# Minibinder variants against MoaD

The target was the bacterial molybdenum cofactor biosynthesis protein MoaD.

Target sequence: MSVIVRIPTALRKITADQDRVPADGASLSQCIASLETSYPGLKERLCDEAGEIRRFVNVYVNGEDVRFLQGLATPLNDGDEVSIVPAVAGGRTAWP

Starting minibinder: SSMTADEKYEKAEEYLRNGKIQELISFAAEVIEKNRGNDDLFLVEVAIAFMIFDELGIDFRELRRLHWDVDPKEAMRELLRLLRELQ

Modelled complex:
């Protein structure tokens, strides 16, 4: 699965100032592994030592918070948009 | 000693859970000031600031724009300024 990942400004030093980068994976966890291969150090910013998404990081797939989907096991399809953002209080509202 | 990003966020959540909102605001201001210029920590600092604004009922529309289009250093300075004025 080929997806586009939106990178927040805080992490763009790692992605050479790119706000959108391609990634591959059938699941969010595979997508993050693909990102780490392309941009070493990126996974450490997103996930803790146990491999779980950090509590201060939100991840959206097509505007839906993965914590209300299947988390790291959330399946991805070709052309999906994955957005990485600082945690945003205010409930389950879809990300624009 | 210095705290990790996870430890900073956990402490902020603890203050919030215990209703210690003034302590949370003071902690956030301290974290932001001490880490000025450290890009590796801006994600957690923005998240802590958003936790405070949500608790205070402040409109998040401008803060959502800050995620994507604004230098984190400038966003942090503005959030810190707003936090100090609300005290």
């Amino acid at each position: 699965m080929s997806v586009i990942v939106r990178i927040p400004t805080a992490l763009r030093k790692i992605t050479a100032d790119q706000d959108r980068v391609p990634a591959d994976g059938a699941s969010l966890s595979q997508c993050i592994a693909s990102l780490e291969t392309s941009y070493p150090g990126l996974k450490e910013r997103l996930c803790d030592e146990a491999g779980e998404i950090r509590r201060f990081v939100n991840v959206y797939v097509n505007g839906e918070d993965v914590r209300f989907l299947q988390g790291l096991a959330t399946p991805l399809n070709d052309g999906d948009e994955v957005s990485i953002v600082p945690a945003v209080a205010g409930g389950r509202t879809a990300w624009p | 000693s210095s705290m990790t990003a996870d430890e900073k966020y956990e402490k902020a959540e603890e203050y919030l859970r215990n209703g210690k909102i003034q302590e949370l605001i003071s902690f956030a201001a301290e974290v932001i000031e001490k880490n000025r210029g450290n890009d590796d920590l801006f994600l957690v600092e923005v998240a802590i600031a958003f936790m405070i604004f949500d608790e205070l009922g402040i409109d998040f529309r401008e803060l959502r724009r800050l995620h994507w289009d604004v230098d984190p250093k400038e966003a942090m300075r503005e959030l810190l300024r707003l936090l100090r004025e609300l005290q």

All structures and binding changes here were predicted computationally, and none was checked by measurement.

## The surface around target Phe56 and Pro86

With Asp6→Leu + Val70→Lys, predicted affinity fell sharply. Binder Asp6, in helix 1, had formed a salt bridge with target Arg54, while loop residue Val70 only grazed target Thr9. Leucine cannot pair with a charge, making that bridge a plausible loss, but the variant had no reliable pose and the two effects could not be separated.

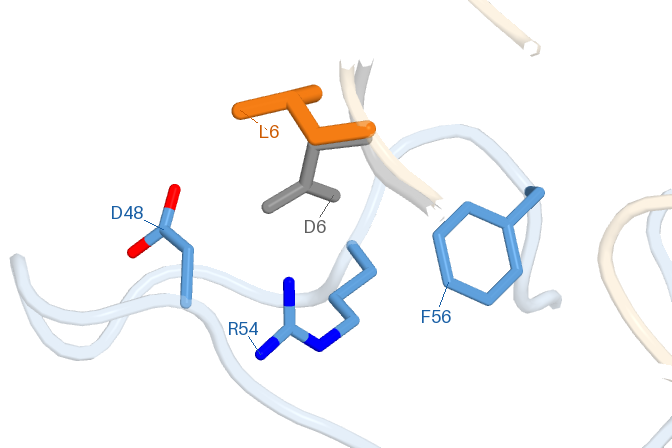
Asp6→Leu laid onto the earlier pose near target Asp48, Arg54 and Phe56, with the old side chain gray, the new one orange and target residues blue. Throughout, dashed lines are the polar contacts of just the one model drawn; the text follows the consensus of the predictions, so the two can differ.

Val44→Lys + Ala47→Leu + Phe60→Tyr also sent predicted affinity far down. In binder helix 3, Val44 had rested on target Phe56, and Ala47 on both Phe56 and Pro86; binder Phe60 had no consistent partner. The complex could not be modelled with confidence. A charge against an aromatic ring, or extra bulk in a tight spot, might have been responsible.

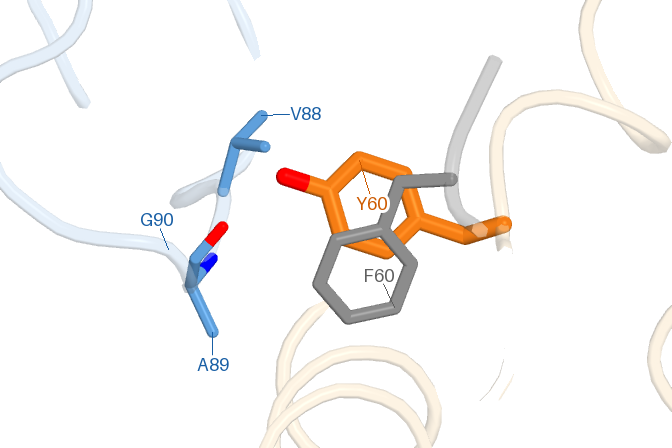
Phe60→Tyr laid onto the earlier pose near target Val88, Ala89 and Gly90.

Ala47→Gly alone caused a large fall in predicted affinity, again leaving the pose uncertain. Glycine removed the methyl group that had met target Phe56 and Pro86. It also favors helices less than alanine does, so both packing and helix stability may have suffered.

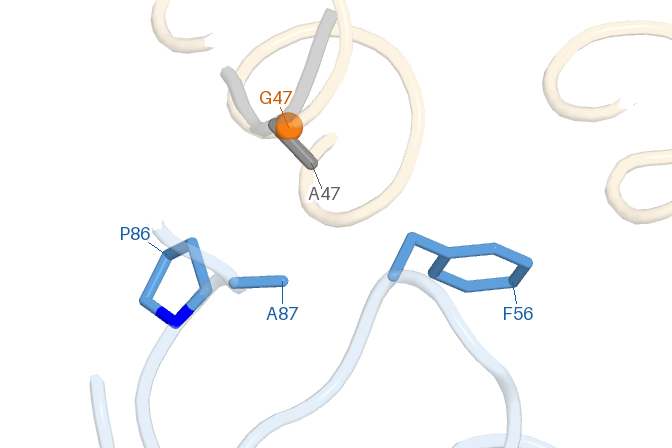
Ala47→Gly beside target Phe56, Pro86 and Ala87.

Predicted affinity fell steeply for Asp6→Gly + Leu43→Gln + Pro72→Met, which gave no dependable complex. Binder Leu43 had nestled among target Leu11, Phe56, Val57 and Pro86, a nonpolar setting likely to suit an amide poorly. However, the variant also removed the acid paired with target Arg54 and the proline lying against target Thr9.

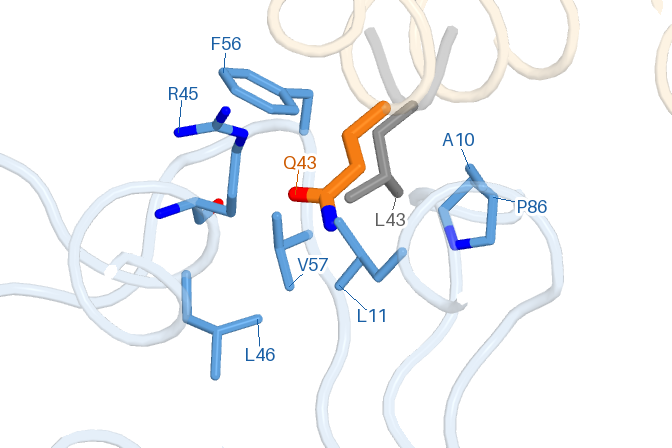
Leu43→Gln laid onto the earlier pose near target Leu11, Phe56, Val57 and Pro86.

## Target Thr9, Trp95 and their surroundings

Ile58→Lys + His67→Asn raised predicted affinity and became the reference, the best design so far and the basis for further mutations. Binder loop position 58 had no stable target contact before or after. In helix 4, His67 had leaned on target Pro86 and Trp95, whereas Asn67 had no steady partner.

The interface rearranged elsewhere. Binder Phe42 and Trp68 picked up target Thr9, and binder Phe50 reached target Trp95, although Trp68 gave up its packing on target Arg6 and a backbone hydrogen bond to target Arg12. The gain may have come from this resettling, and neither mutation could claim it alone.

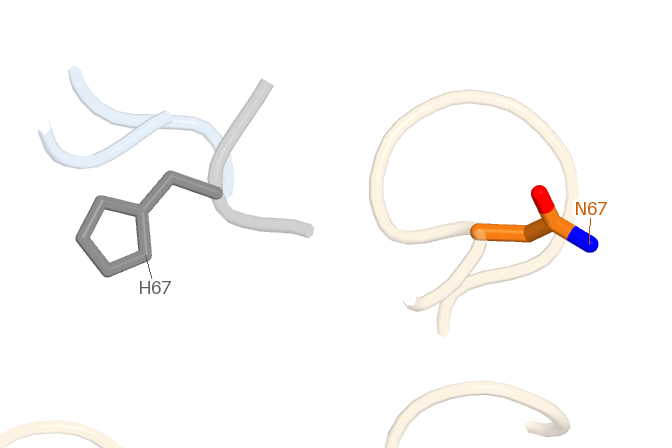
His67→Asn with the old binder laid onto the new pose and no target residue close enough to draw.

Asp40→Glu + Phe42→Leu left predicted affinity about level, and the reference stayed. Binder Asp40, in helix 3, had been salt-bridged to target Lys13; the longer glutamate lay against target Arg45 instead. Binder Leu42 kept target Ala10 but lost Thr9. Nearby, binder Asp39 gained Lys13 while Leu41 lost target Leu11, Ile14 and Arg45, suggesting an adaptable edge of the interface.

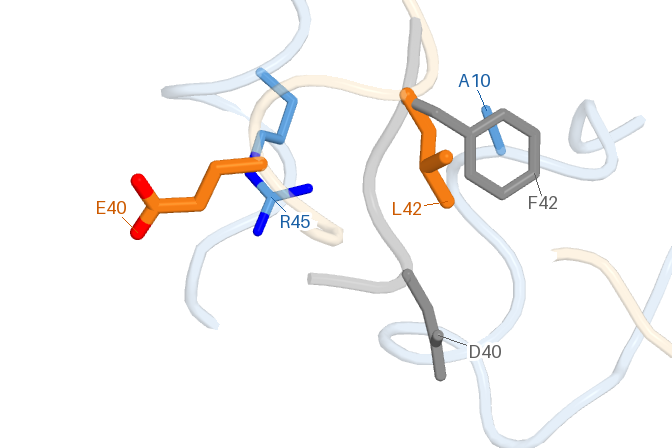
Asp40→Glu + Phe42→Leu near target Ala10 and Arg45, with the old binder laid onto the new pose.

Predicted affinity fell with Asp69→Glu. This binder loop aspartate had combined a hydrogen bond to target Thr9 with a salt bridge to target Arg12. Glutamate kept the bridge and packed against the arginine, but lost the hydrogen bond. Its extra methylene probably put the same charge in a less useful place.

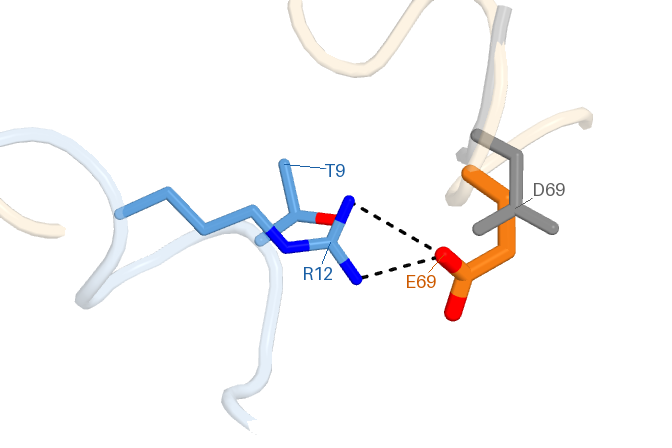
Asp69→Glu near target Thr9 and Arg12, with the old binder laid onto the new pose.

Arg64→Ile produced a large rise in predicted affinity and was carried forward as the new reference. In binder helix 4, the arginine had lain along target Trp95 and Pro96, and isoleucine retained Trp95. A compact nonpolar side chain may have covered the indole ring at less cost than a flexible, charged one.

Binder Leu66 and Asn67 also gained backbone hydrogen bonds with target Thr9, and binder Ala47 regained target Pro86. Binder Leu43 lost target Phe56 and Val57, and Trp68 lost target Thr9, so the benefit may have involved reseating the whole binder.

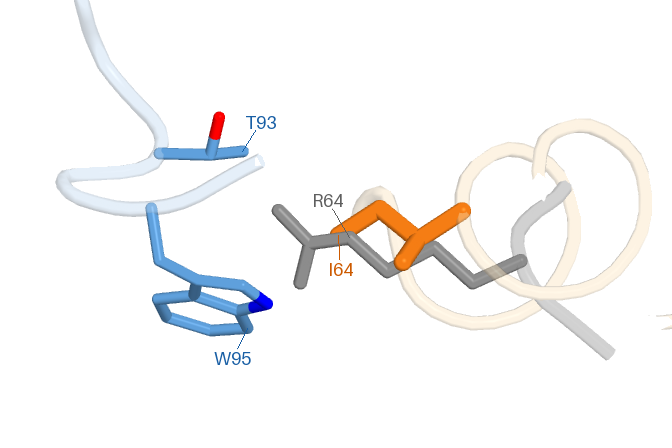
Arg64→Ile near target Thr93 and Trp95, with the old binder laid onto the new pose.

For Ile64→Leu + Asn67→Leu, predicted affinity went down. Binder Leu64 no longer held target Trp95. Leu67 preserved the backbone hydrogen bonds to target Thr9 and the contact with Pro86 while adding target Pro8, and binder Leu43 recovered target Phe56. Losing the tryptophan was the likelier cause, hinting that branching mattered at position 64, though neither mutation was tested separately.

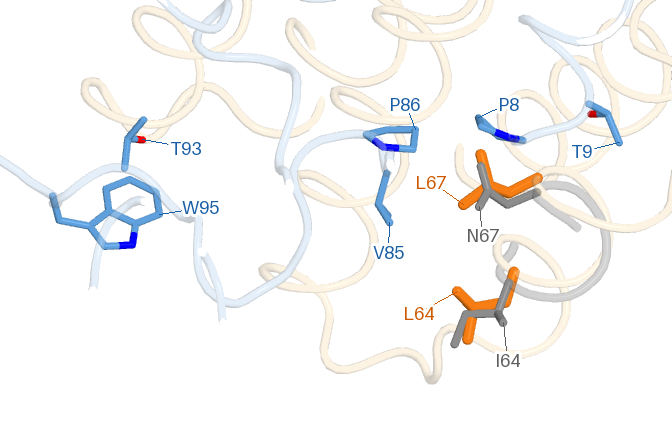
Ile64→Leu + Asn67→Leu near target Pro8, Thr9, Pro86 and Trp95.

## The Pro86–Ala89 stretch and neighboring target arginines

Val46→Ile + Phe50→Val made little difference to predicted affinity and was not adopted. Both positions were in binder helix 3. Ile46 stayed on target Pro86, while Val50 kept target Val88 and traded Pro86 for Trp95. An aromatic ring therefore seemed dispensable at position 50, at least with a slightly larger neighbor at 46.

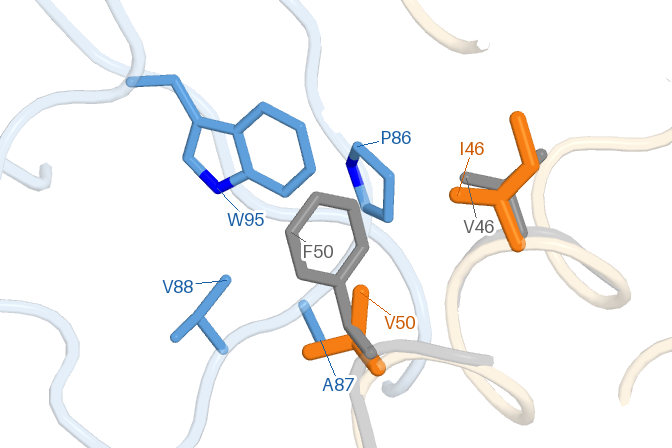
Val46→Ile + Phe50→Val near target Pro86, Ala87, Val88 and Trp95.

A steep fall in predicted affinity followed Tyr9→Arg + Asp40→Glu. Binder Tyr9, in helix 1, had covered target Arg55 and Phe56, but arginine kept only Phe56. Binder residue 40 switched its salt bridge from target Lys13 to Arg45, and binder Ala47 lost target Pro86. Since Glu40 had been tolerated in an earlier pairing, suspicion fell on Arg9, which replaced a ring with a positive charge near target Arg55.

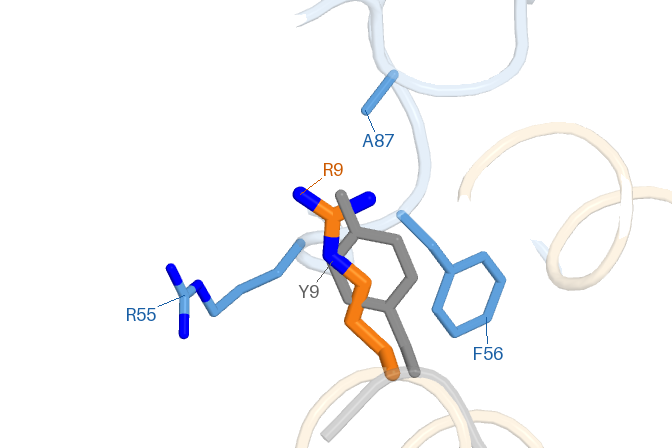
Tyr9→Arg near target Arg55, Phe56 and Ala87.

Asp54→Pro + Ile64→Val + Asp71→Glu lowered predicted affinity greatly. Binder Asp54 had touched target Ala89 and paired with target Arg92, and proline did neither. Binder Val64 still reached target Trp95 and added Pro96, while Glu71 lost a faint contact with target Thr9. Proline may have distorted helix 3, consistent with binder Ala47 leaving target Pro86 and Phe60 leaving target Val88, but its share was not isolated.

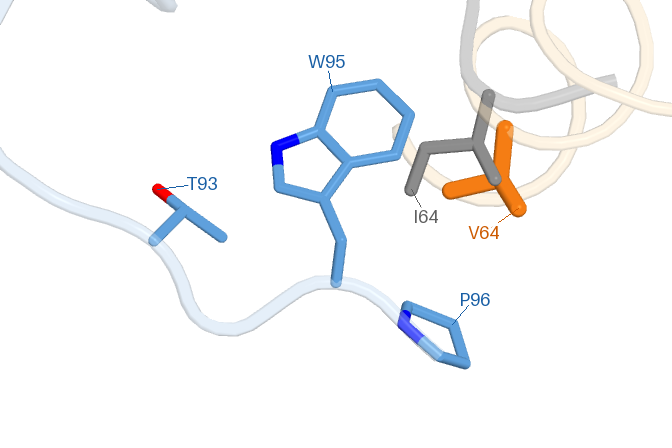
Ile64→Val near target Thr93, Trp95 and Pro96.

Predicted affinity rose with Ala28→Leu + Ala29→Ile + Val46→Leu, and all three mutations entered the reference. Binder positions 28 and 29, in helix 2, had no steady target contacts in either form, and position 46 stayed on target Pro86. The contacts thus left the gain unexplained. Better packing within the binder, or leucine's greater helix preference over valine, might have contributed.

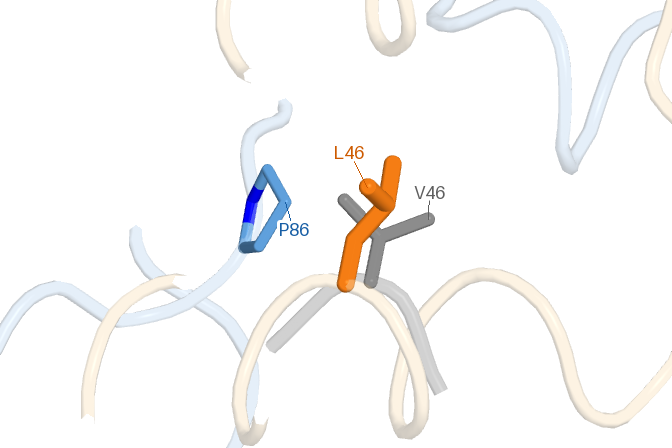
Val46→Leu beside target Pro86.

Asp54→Asn left predicted affinity essentially unchanged, so aspartate was retained. In this reference, binder residue 54 merely brushed target Ala89, and asparagine did the same. With no salt bridge at stake here, the charge appeared to matter little.

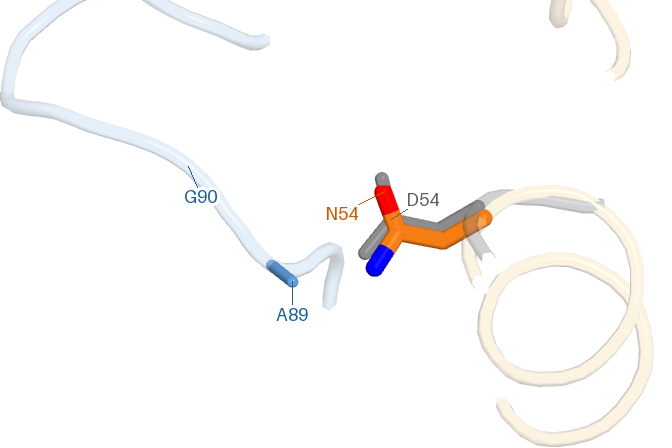
Asp54→Asn near target Ala89 and Gly90.

## The hydrophobic center and its polar rim

Leu43→Ile + Asn67→Gln brought a large drop in predicted affinity. Binder Ile43 kept target Pro86 but exchanged Ala10 for Phe56, Val57 and Val85. Binder Gln67 gained target Val85, yet lost Trp95 and part of the hydrogen bonding to Thr9. Binder Phe50 also left target Trp95, and binder Asp40 moved from target Arg45 to Lys13. The new packing apparently did not compensate for the disturbance around the target's Thr9 and Trp95.

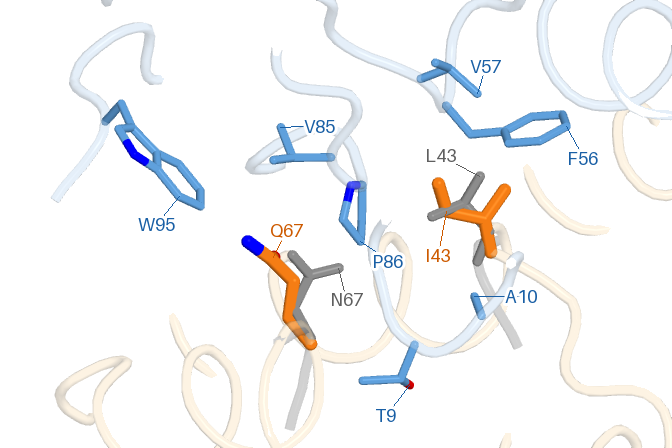
Leu43→Ile + Asn67→Gln near target Thr9, Phe56, Val85, Pro86 and Trp95.

With Glu10→Asp + Asp69→Thr, predicted affinity declined. Binder Asp10 maintained the salt bridge from helix 1 to target Arg55, and binder Thr69 made a backbone hydrogen bond to target Thr9, which Asp69 had only skimmed in this reference. Neither change looked harmful locally. Binder Ala47 did lose target Pro86, suggesting a shift at the center.

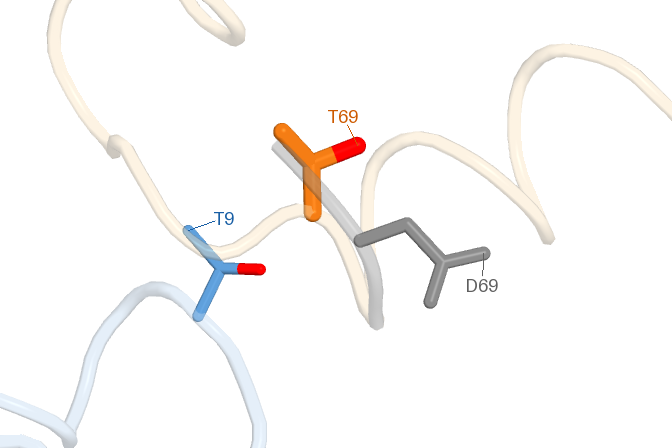
Asp69→Thr beside target Thr9.

Ala47→Gly, repeated on the current reference, again reduced predicted affinity, though less severely. This time a pose could be examined: binder Gly47 lost target Phe56 and only lightly touched target Pro86 and Ala87. That supported the idea that alanine's methyl group filled a useful space between the two rings.

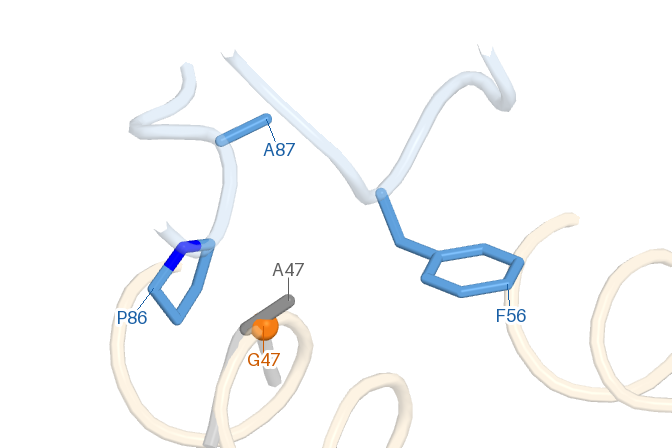
Ala47→Gly near target Phe56, Pro86 and Ala87.

Predicted affinity fell heavily with Phe50→Lys. Binder Phe50 had spanned target Pro86, Val88 and Trp95, whereas lysine made only glancing contact with target Ala87, Val88 and Ala89. Binder Phe60 lost target Val88 too. Given the earlier tolerance of valine, this site probably required nonpolar character more than a particular size.

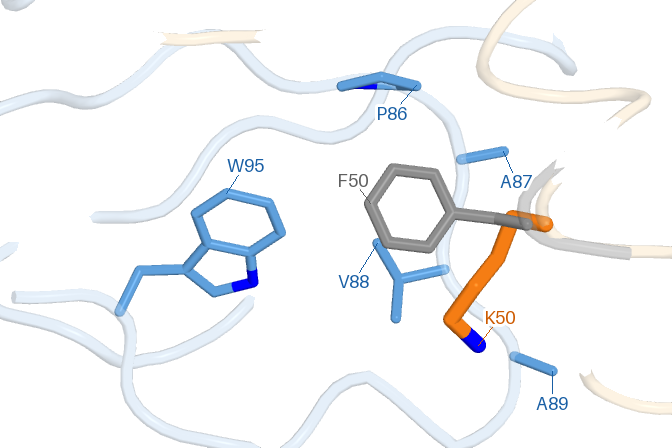
Phe50→Lys near target Pro86, Ala87, Val88, Ala89 and Trp95.

Asp6→Leu + Leu43→Ile + Phe50→Ile cut predicted affinity sharply and yielded no trustworthy pose. It removed the acid facing target Arg54 and reshaped the binder side chains that had packed against target Ala10, Pro86, Val88 and Trp95. Both Leu6 and Ile43 had appeared in earlier variants with large losses, so little could be concluded about Ile50 itself.

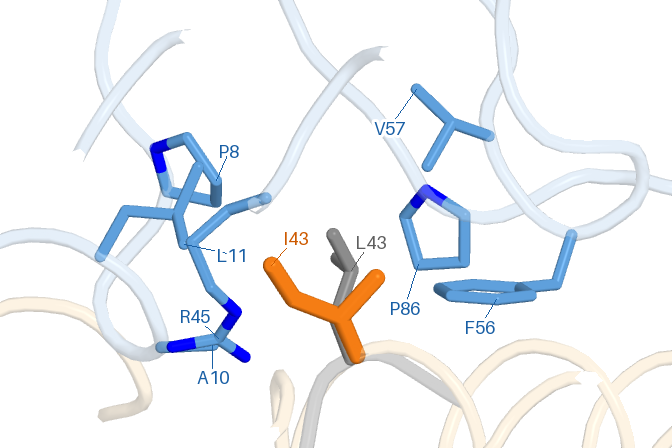
Leu43→Ile laid onto the earlier pose near target Ala10, Phe56, Val57 and Pro86.

## What the MoaD surface favored

The best design carried Ala28→Leu + Ala29→Ile + Val46→Leu + Ile58→Lys + Arg64→Ile + His67→Asn. Its interface was modelled with confidence, and its predicted affinity was far above that of the starting design.

Final sequence: SSMTADEKYEKAEEYLRNGKIQELISFLIEVIEKNRGNDDLFLVELAIAFMIFDELGKDFRELIRLNWDVDPKEAMRELLRLLRELQ

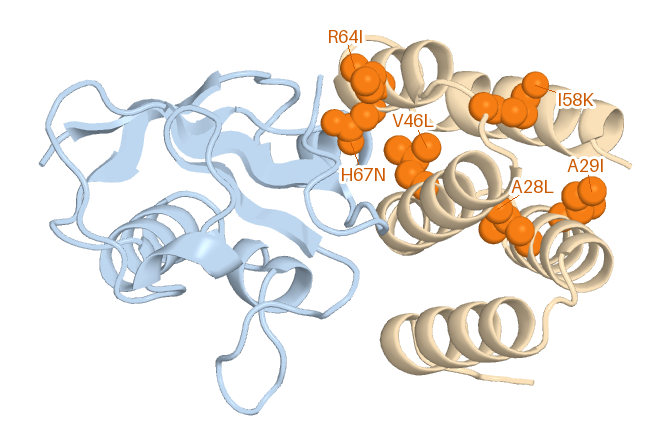
The final complex, with the target pale blue, the binder pale orange and side chains that differ from the start shown as orange spheres.

The predictions favored a nonpolar center, with binder Leu43, Val44, Leu46, Ala47 and Phe50 covering the target surface formed by Phe56, Pro86 and Val88. Single mutations supported alanine over glycine at binder position 47, phenylalanine over lysine at 50, and isoleucine over arginine at 64, opposite target Trp95. Nearby, binder Trp68 supplied a broad ring against target Arg6, Ile7, Pro8, Val85 and Trp95, though it was never varied. Backbone hydrogen bonds tied binder Leu66, Asn67 and Val70 to target Thr9.

At the rim, the favored design met target arginines with acids: binder Asp6 faced Arg54, binder Glu10 and Glu13 faced Arg55, and binder Asp40 faced Arg45. Binder Tyr9 added aromatic packing on target Arg55 and Phe56.

The predictions argued against putting lysine or glycine into the nonpolar center and against lengthening binder Asp69 to glutamate. On the weaker evidence of combined mutations, they also discouraged removing binder Asp6, replacing Leu43, putting a positive charge at position 9 or placing proline in helix 3.